The target was primosomal replication protein N from Betaproteobacteria.

Target sequence: MNRLELEASVVEMGSLRYTPAGIPAIECTLTHAGSVLEAGTPRQIEFNISAVALGEIVEGVMALGLGQPVRLSGFLARKHRNSRTLVFHITALQEIGRD

Starting minibinder sequence: GLREVRRAAEAVLGEMAPYVSEEGAREVLRLILASKKGMSHARWLRKNFDNIRRNVEESGAGEEEKARMMRERNAFLIRVMIKKVRRAQAQ

Here is the predicted structure of the unmutated complex.
């Protein structure tokens, strides 16, 4: 199983690109800020992570405003075969509604 | 100001005109001019159109295929732009 969910917002949106097979692709940078409970202790967590989307989900990702909170689903993979850098591959998104 | 936003949007939409429907281009212009972030949207559209054009030019495809790629990809860009601005207005 390689499925992650992350609440985040886009802080940098790349340009629309296409693979050799004609599949749309978009790269972006996500930022997360939140609090988690770790071993009984609250911890404030902040980080940025590189992300990519391919195919039909690209339309939704590109339509996000900078800073707009969303819940993202996807998986982690290496940026390159020989890289230690991980990229979050977005496969679904859901706008975070207000109460 | 609004005059600068219109100039920027009309410039890129004018270059897109051979590839997209008049209805789509007109709707994008309307949405950009009605938006508080119109210049940001116009710059976003310019950036992505330029990137599509470059990628198609560098593809090595024949002229008829390049024209088809330009139409398909810019139609997609128009659809995204409409969704993007409408979503921003709903916030």
């Amino acid at each position: 199983m390689n499925r992650l969910e992350l609440e985040a917002s886009v802080v940098e949106m790349g340009s629309l690109r296409y693979t050799p097979a004609g599949i749309p692709a978009i790269e972006c940078t996500l930022t997360h800020a939140g609090s988690v409970l770790e071993a009984g202790t609250p911890r404030q967590i902040e980080f940025n992570i590189s992300a990519v989307a391919l195919g039909e989900i690209v339309e939704g990702v590109m339509a996000l405003g900078l800073g707009q909170p969303v819940r993202l689903s996807g998986f982690l993979a290496r940026k390159h075969r020989n890289s230690r850098t991980l990229v979050f591959h977005i496969t679904a998104l859901q706008e975070i509604g207000r109460d | 100001g609004l005059r600068e936003v219109r100039r920027a949007a009309e410039a890129v939409l004018g270059e897109m005109a051979p590839y997209v429907s008049e209805e789509g281009a007109r709707e994008v212009l309307r949405l950009i001019l009605a938006s508080k972030k119109g210049m940001s949207h116009a710059r976003w559209l310019r950036k992505n159109f330029d990137n599509i054009r470059r990628n198609v030019e560098e593809s090595g495809a024949g002229e008829e295929e390049k024209a088809r790629m330009m139409r398909e990809r810019n139609a997609f860009l128009i659809r995204v732009m409409i969704k993007k601005v409408r979503r921003a207005q709903a916030q």

All structures and binding outcomes described here were predicted, and none was measured by experiment.

The first round, with the starting design as the reference, put leucine in place of Arg73, a residue of the binder's fourth helix that lay against target Tyr18. Predicted binding was greatly reduced. The variant could not be placed reliably on the target, so its contacts offered no explanation.

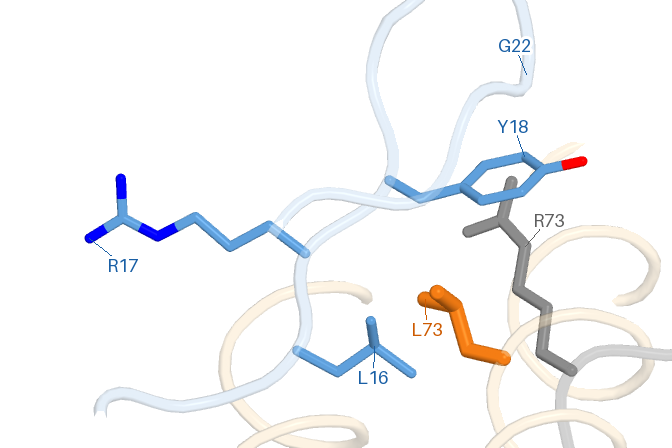
Leucine (orange) in place of binder Arg73 (gray), with target Leu16, Arg17, Tyr18 and Gly22 in blue. Here and below, any dashes link polar atoms that lie close in one sampled model; the text counts only contacts that most of the models share.

The second round tried tryptophan in place of Lys84, which rested on target Ala63 from further along the same helix. This variant ranked lower, and the reference stood. Its modelled position was also uncertain, leaving a poor fit of the bulky ring as no more than a conjecture.

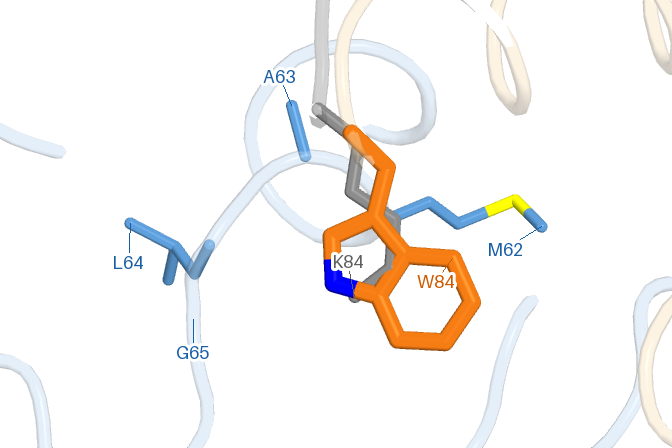
Tryptophan in place of binder Lys84, with target Met62, Ala63, Leu64 and Gly65.

In the third round, glutamine was put in place of Asn55, on the binder's third helix, where the asparagine only grazed target Leu16, Arg17 and Tyr18. Predicted binding improved, and the variant became the reference. Gln55 lay against Arg17 and Tyr18 and formed a hydrogen bond to the Tyr18 backbone. The extra methylene probably let the same amide group reach a partner that had been too distant.

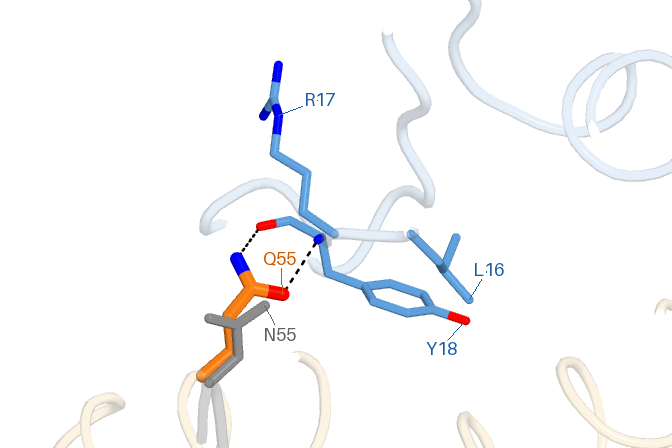
Glutamine in place of binder Asn55, with target Leu16, Arg17 and Tyr18.

The fourth round introduced threonine in place of Asn48, a third-helix residue that touched target Ser15 and hydrogen-bonded to the backbone of target Leu16. The result was far inferior by the score, so asparagine stayed. Thr48 met Leu16 without the hydrogen bond, while binder Asn51 lost its own bond to that backbone and binder Lys47 lost contact with Ser15. A short, branched side chain apparently could not sustain this polar network.

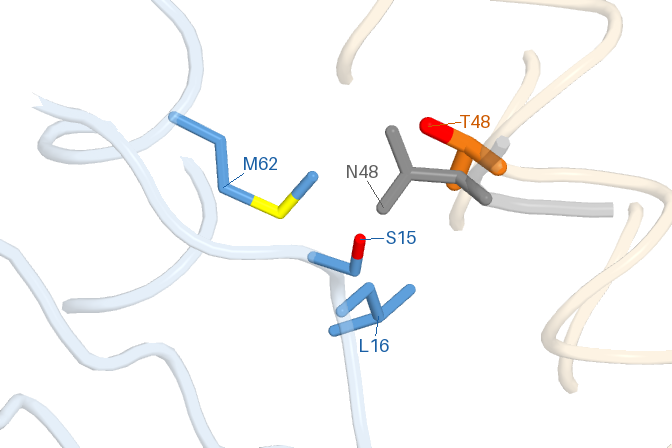
Threonine in place of binder Asn48, with target Ser15, Leu16 and Met62.

One helical turn away, the fifth round set serine in place of Asn51, which likewise contacted target Ser15 and bonded to the Leu16 backbone. The design ranked far higher and became the reference, now carrying Ser51 and Gln55. Serine kept the backbone bond, but binder positions 47, 48 and 51 no longer leaned on Ser15, and binder Arg87 gained contact with target Glu95. The smaller side chain may have relieved crowding and let the helix settle more favorably.

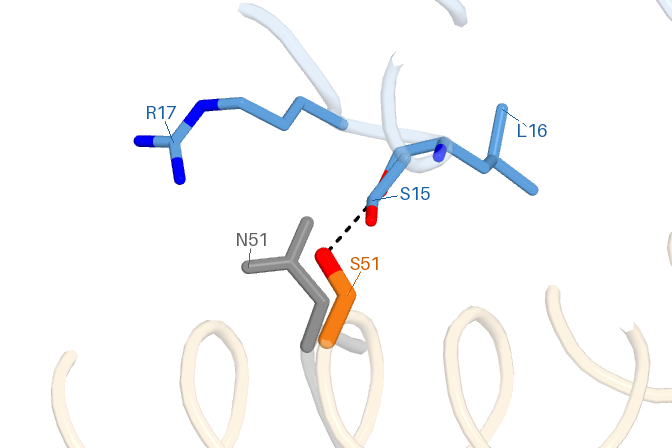
Serine in place of binder Asn51, with target Ser15, Leu16 and Arg17.

The sixth round examined arginine in place of binder Asn48, which still held its hydrogen bond to the target's Leu16 backbone. The mutation was predicted to diminish binding sharply and was dropped. Arg48 reached instead to the backbone of target Gly14 and to target Met62. Binder Lys47 and Ser51 lost their backbone bonds, and binder Ile52 parted from Leu16. The long side chain seems to have disrupted the patch beyond what new backbone bonds from binder Gln55 and Arg87 could offset.

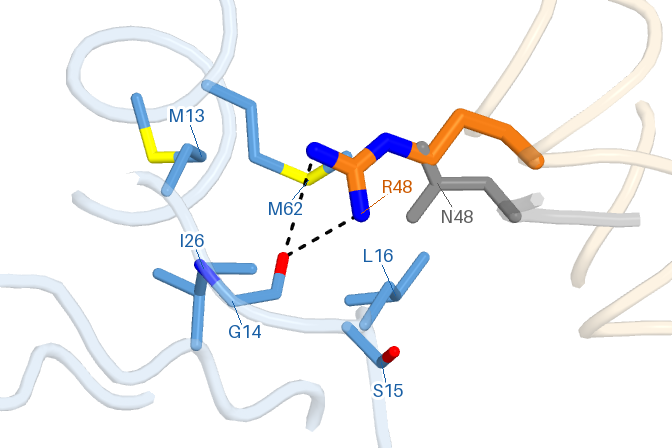
Arginine in place of binder Asn48, with target Met13, Gly14, Leu16 and Met62.

For the seventh round, serine stood in place of Lys47, a third-helix residue bonded to the backbone of target Met13. Predicted binding was reduced, and lysine was retained. Ser47 hydrogen-bonded to target Ser15 instead, binder Asn48 regained contact with Ser15, and binder Lys84 bonded to the backbone of target Leu64. Lysine's reach to Met13 was probably worth more than these gains.

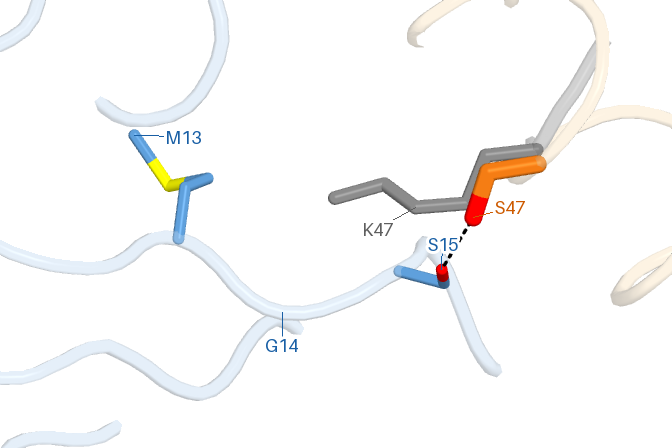
Serine in place of binder Lys47, with target Met13, Gly14 and Ser15.

The eighth round put isoleucine in place of Phe76, whose ring extended from the fourth helix onto target Leu16, Val58 and Glu59. The variant ranked far lower and was set aside. Ile76 touched Leu16 and Glu59 but missed Val58. Although binder Leu77 now met Leu16, the smaller, branched residue presumably could not cover this largely nonpolar surface as the ring had.

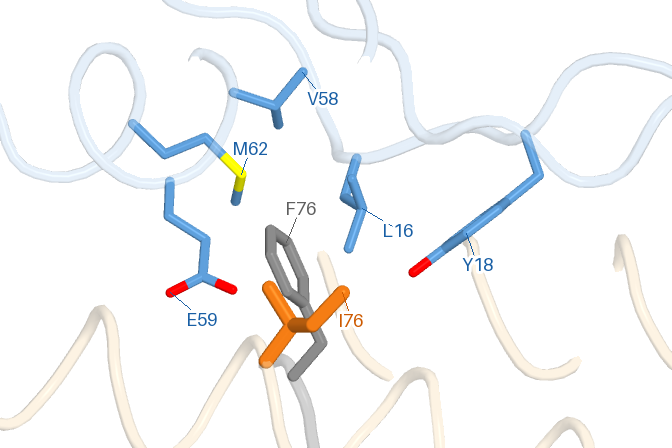
Isoleucine in place of binder Phe76, with target Leu16, Val58 and Glu59.

The ninth round tested isoleucine in place of Val80, a fourth-helix residue seated against target Glu59 and Met62. This design was superior by the score and became the reference, adding Ile80 to Ser51 and Gln55. Isoleucine kept both partners, and binder Phe76 gained contact with target Pro24. One more carbon likely filled the space beside the methionine more completely.

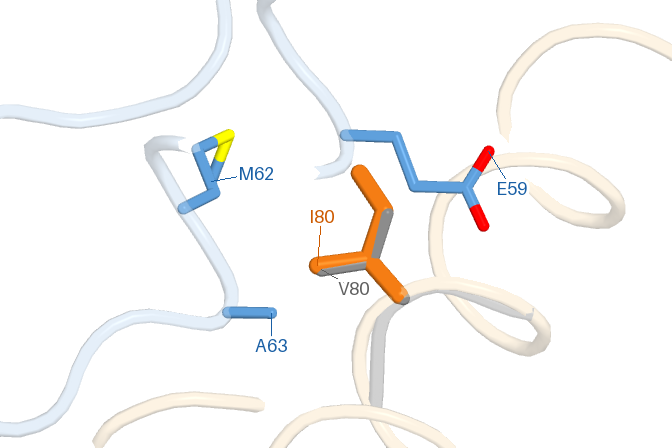
Isoleucine in place of binder Val80, with target Glu59, Met62 and Ala63.

In the tenth round, glutamate went in place of Arg54, a third-helix residue with no lasting contact with the target. Predicted binding was unchanged, and the reference was kept. Glu54 found no partner either, which probably explains why reversing the charge mattered little.

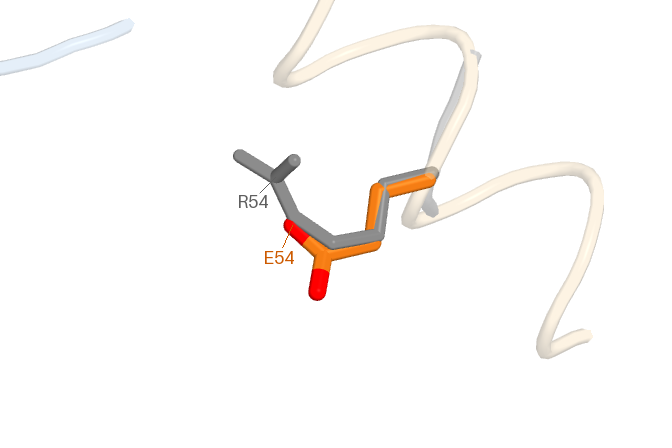
Glutamate in place of binder Arg54, with no target residue near enough to show.

The eleventh round used lysine in place of Arg87, which lay against target Ala63 and Glu95 from the fourth helix and formed a salt bridge with the latter. The two designs ranked about equally, so arginine remained. Lys87 preserved these interactions and added a hydrogen bond to the Ala63 backbone. Either long, positive side chain appeared able to serve the glutamate.

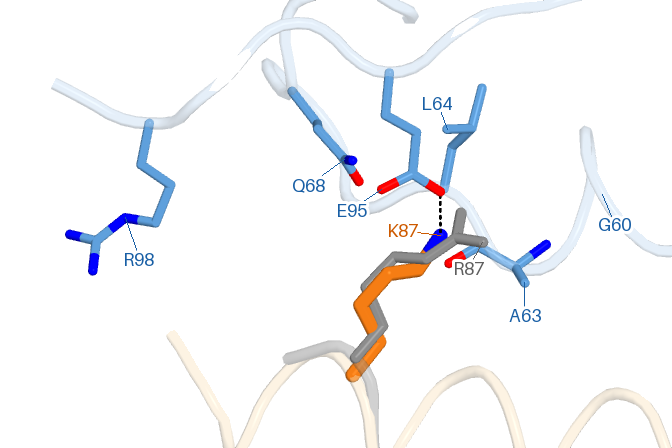
Lysine in place of binder Arg87, with target Ala63, Leu64 and Glu95.

The twelfth round tried serine in place of binder Arg73, the neighbor of target Tyr18. The mutation was predicted to diminish binding and was not adopted. Ser73 still touched Tyr18, but binder Gln55 no longer rested against it. New contacts from binder Gln55 and Leu77 to target Leu16, and from binder Lys84 to target Leu64, suggested a shifted interface, and the long arginine may have supported a better arrangement around the tyrosine.

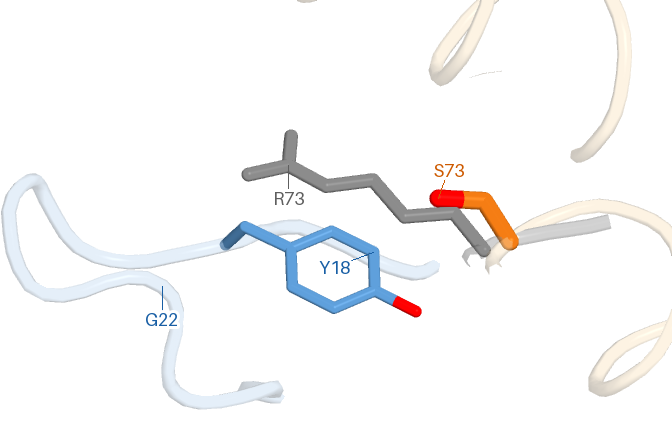
Serine in place of binder Arg73, with target Tyr18 and Gly22.

Lysine in place of Arg79 followed in the thirteenth round, at a fourth-helix position that lay against target Glu59 and formed a salt bridge with it. Predicted binding stayed about level, leaving the reference as it was. Lys79 made both interactions too, suggesting that the charge mattered more than the group carrying it.

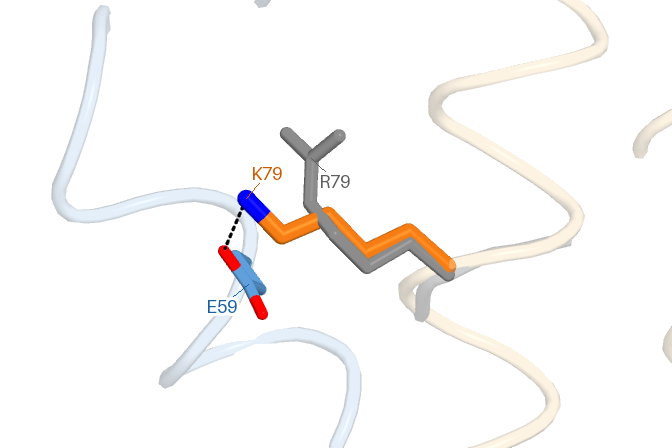
Lysine in place of binder Arg79, with target Glu59.

The fourteenth round set valine in place of binder Arg73, which in the reference still contacted target Tyr18. The variant was far inferior by the score and was discarded. Val73 and binder Ile52 both touched Tyr18, and target Leu16 gained partners, but binder Gln55, Phe76 and Arg79 lost their close fit with target Tyr18, Pro24 and Glu59, respectively. Since leucine and valine both fared worse than serine, this site may favor a polar side chain as well as a long one.

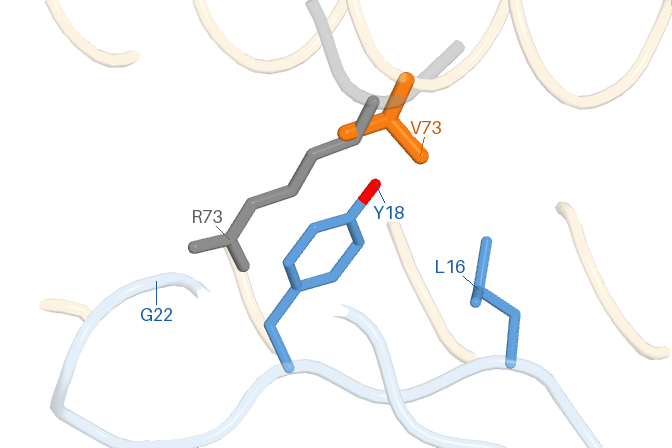
Valine in place of binder Arg73, with target Leu16, Tyr18 and Gly22.

The fifteenth round introduced glutamate in place of binder Lys84, which sat on target Ala63. The design ranked lower, and lysine stayed. Glu84 kept the contact with Ala63, but binder Lys83 lost touch with target Glu59. A negative charge may be unwelcome on a helix facing target Glu59 and Glu95, though the tryptophan result suggested that simply avoiding an acid was not enough.

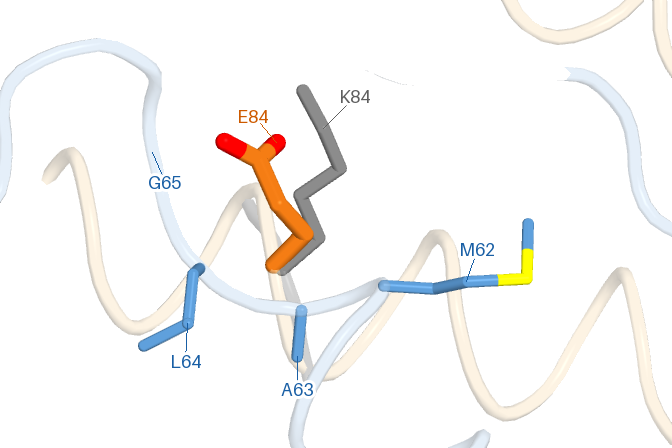
Glutamate in place of binder Lys84, with target Met62, Ala63, Leu64 and Gly65.

The sixteenth round put tryptophan in place of Gln91, in the binder's terminal loop, where glutamine only brushed target Gln68 and Arg98. The variant was comparable by the score and was not carried forward. Trp91 did lie against Arg98, but a contact from a presumably mobile chain end may have contributed little.

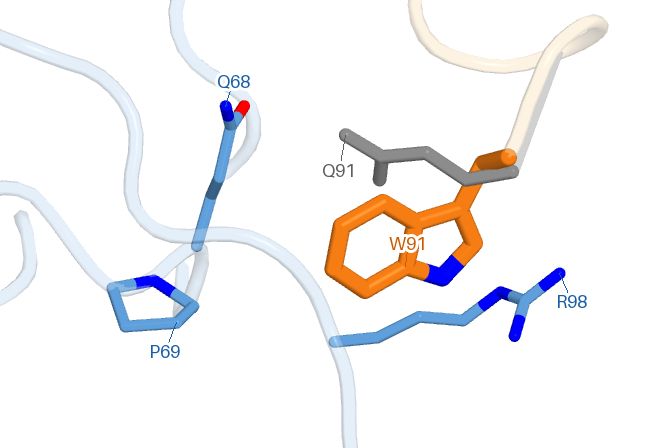
Tryptophan in place of binder Gln91, with target Gln68, Pro69 and Arg98.

The seventeenth round tested arginine in place of Glu4, a first-helix residue that did not consistently engage the target. Predicted binding was unchanged, as was the reference. Arg4 also stayed clear of the target, probably too far away for its charge to count.

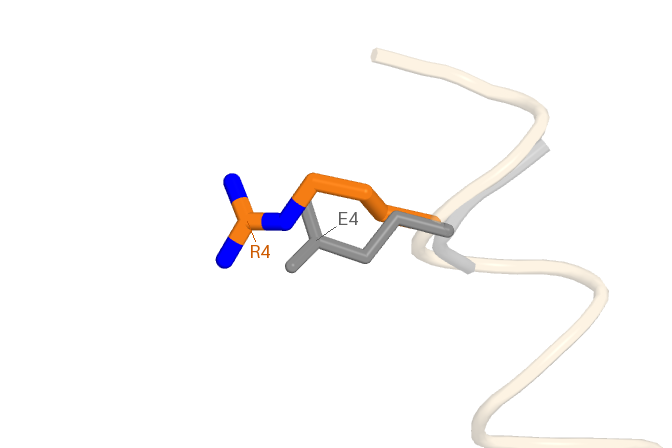
Arginine in place of binder Glu4, with no target residue near enough to show.

The best design overall was the reference established in the ninth round, with serine in place of Asn51, glutamine in place of Asn55 and isoleucine in place of Val80. It ranked far higher than the starting design, and its interface was predicted with confidence.

Final minibinder sequence: GLREVRRAAEAVLGEMAPYVSEEGAREVLRLILASKKGMSHARWLRKNFDSIRRQVEESGAGEEEKARMMRERNAFLIRIMIKKVRRAQAQ

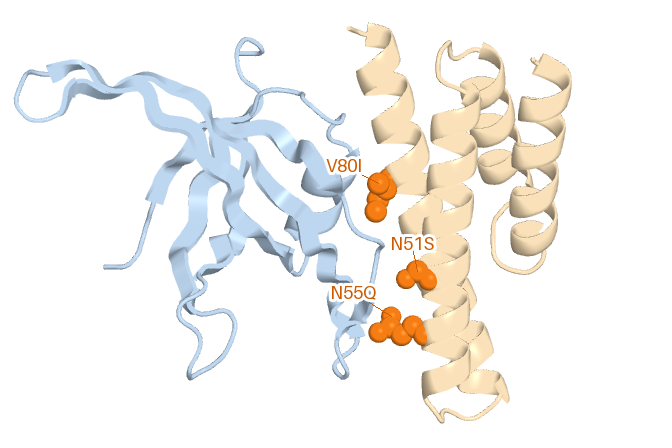
The final complex, with the target in pale blue, the binder in pale orange and the side chains that differ from the start as orange spheres.

The predictions favored a binder whose third helix hydrogen-bonded to the target backbone through polar side chains of well-matched length: Lys47 to target Met13, Asn48 and the small Ser51 to target Leu16, and Gln55 to target Tyr18. Beside these lay a nonpolar group, with binder Trp44 and Ile80 on target Met62, binder Ile52 on target Leu16, and the ring of binder Phe76 spanning target Leu16, Pro24, Val58 and Glu59. Long, positive side chains were favored along the fourth helix, where Arg73 met target Tyr18, Lys83 and Lys84 met target Ala63, and either arginine or lysine at positions 79 and 87 paired with target Glu59 and Glu95. The predictions weighed against replacing binder Asn48 with a branched or much longer residue, shortening Lys47, giving up the ring at position 76, using small or aliphatic residues at 73, and placing an acid or a bulky aromatic at 84, while the mutations tried at positions 4, 54 and 91 made little difference.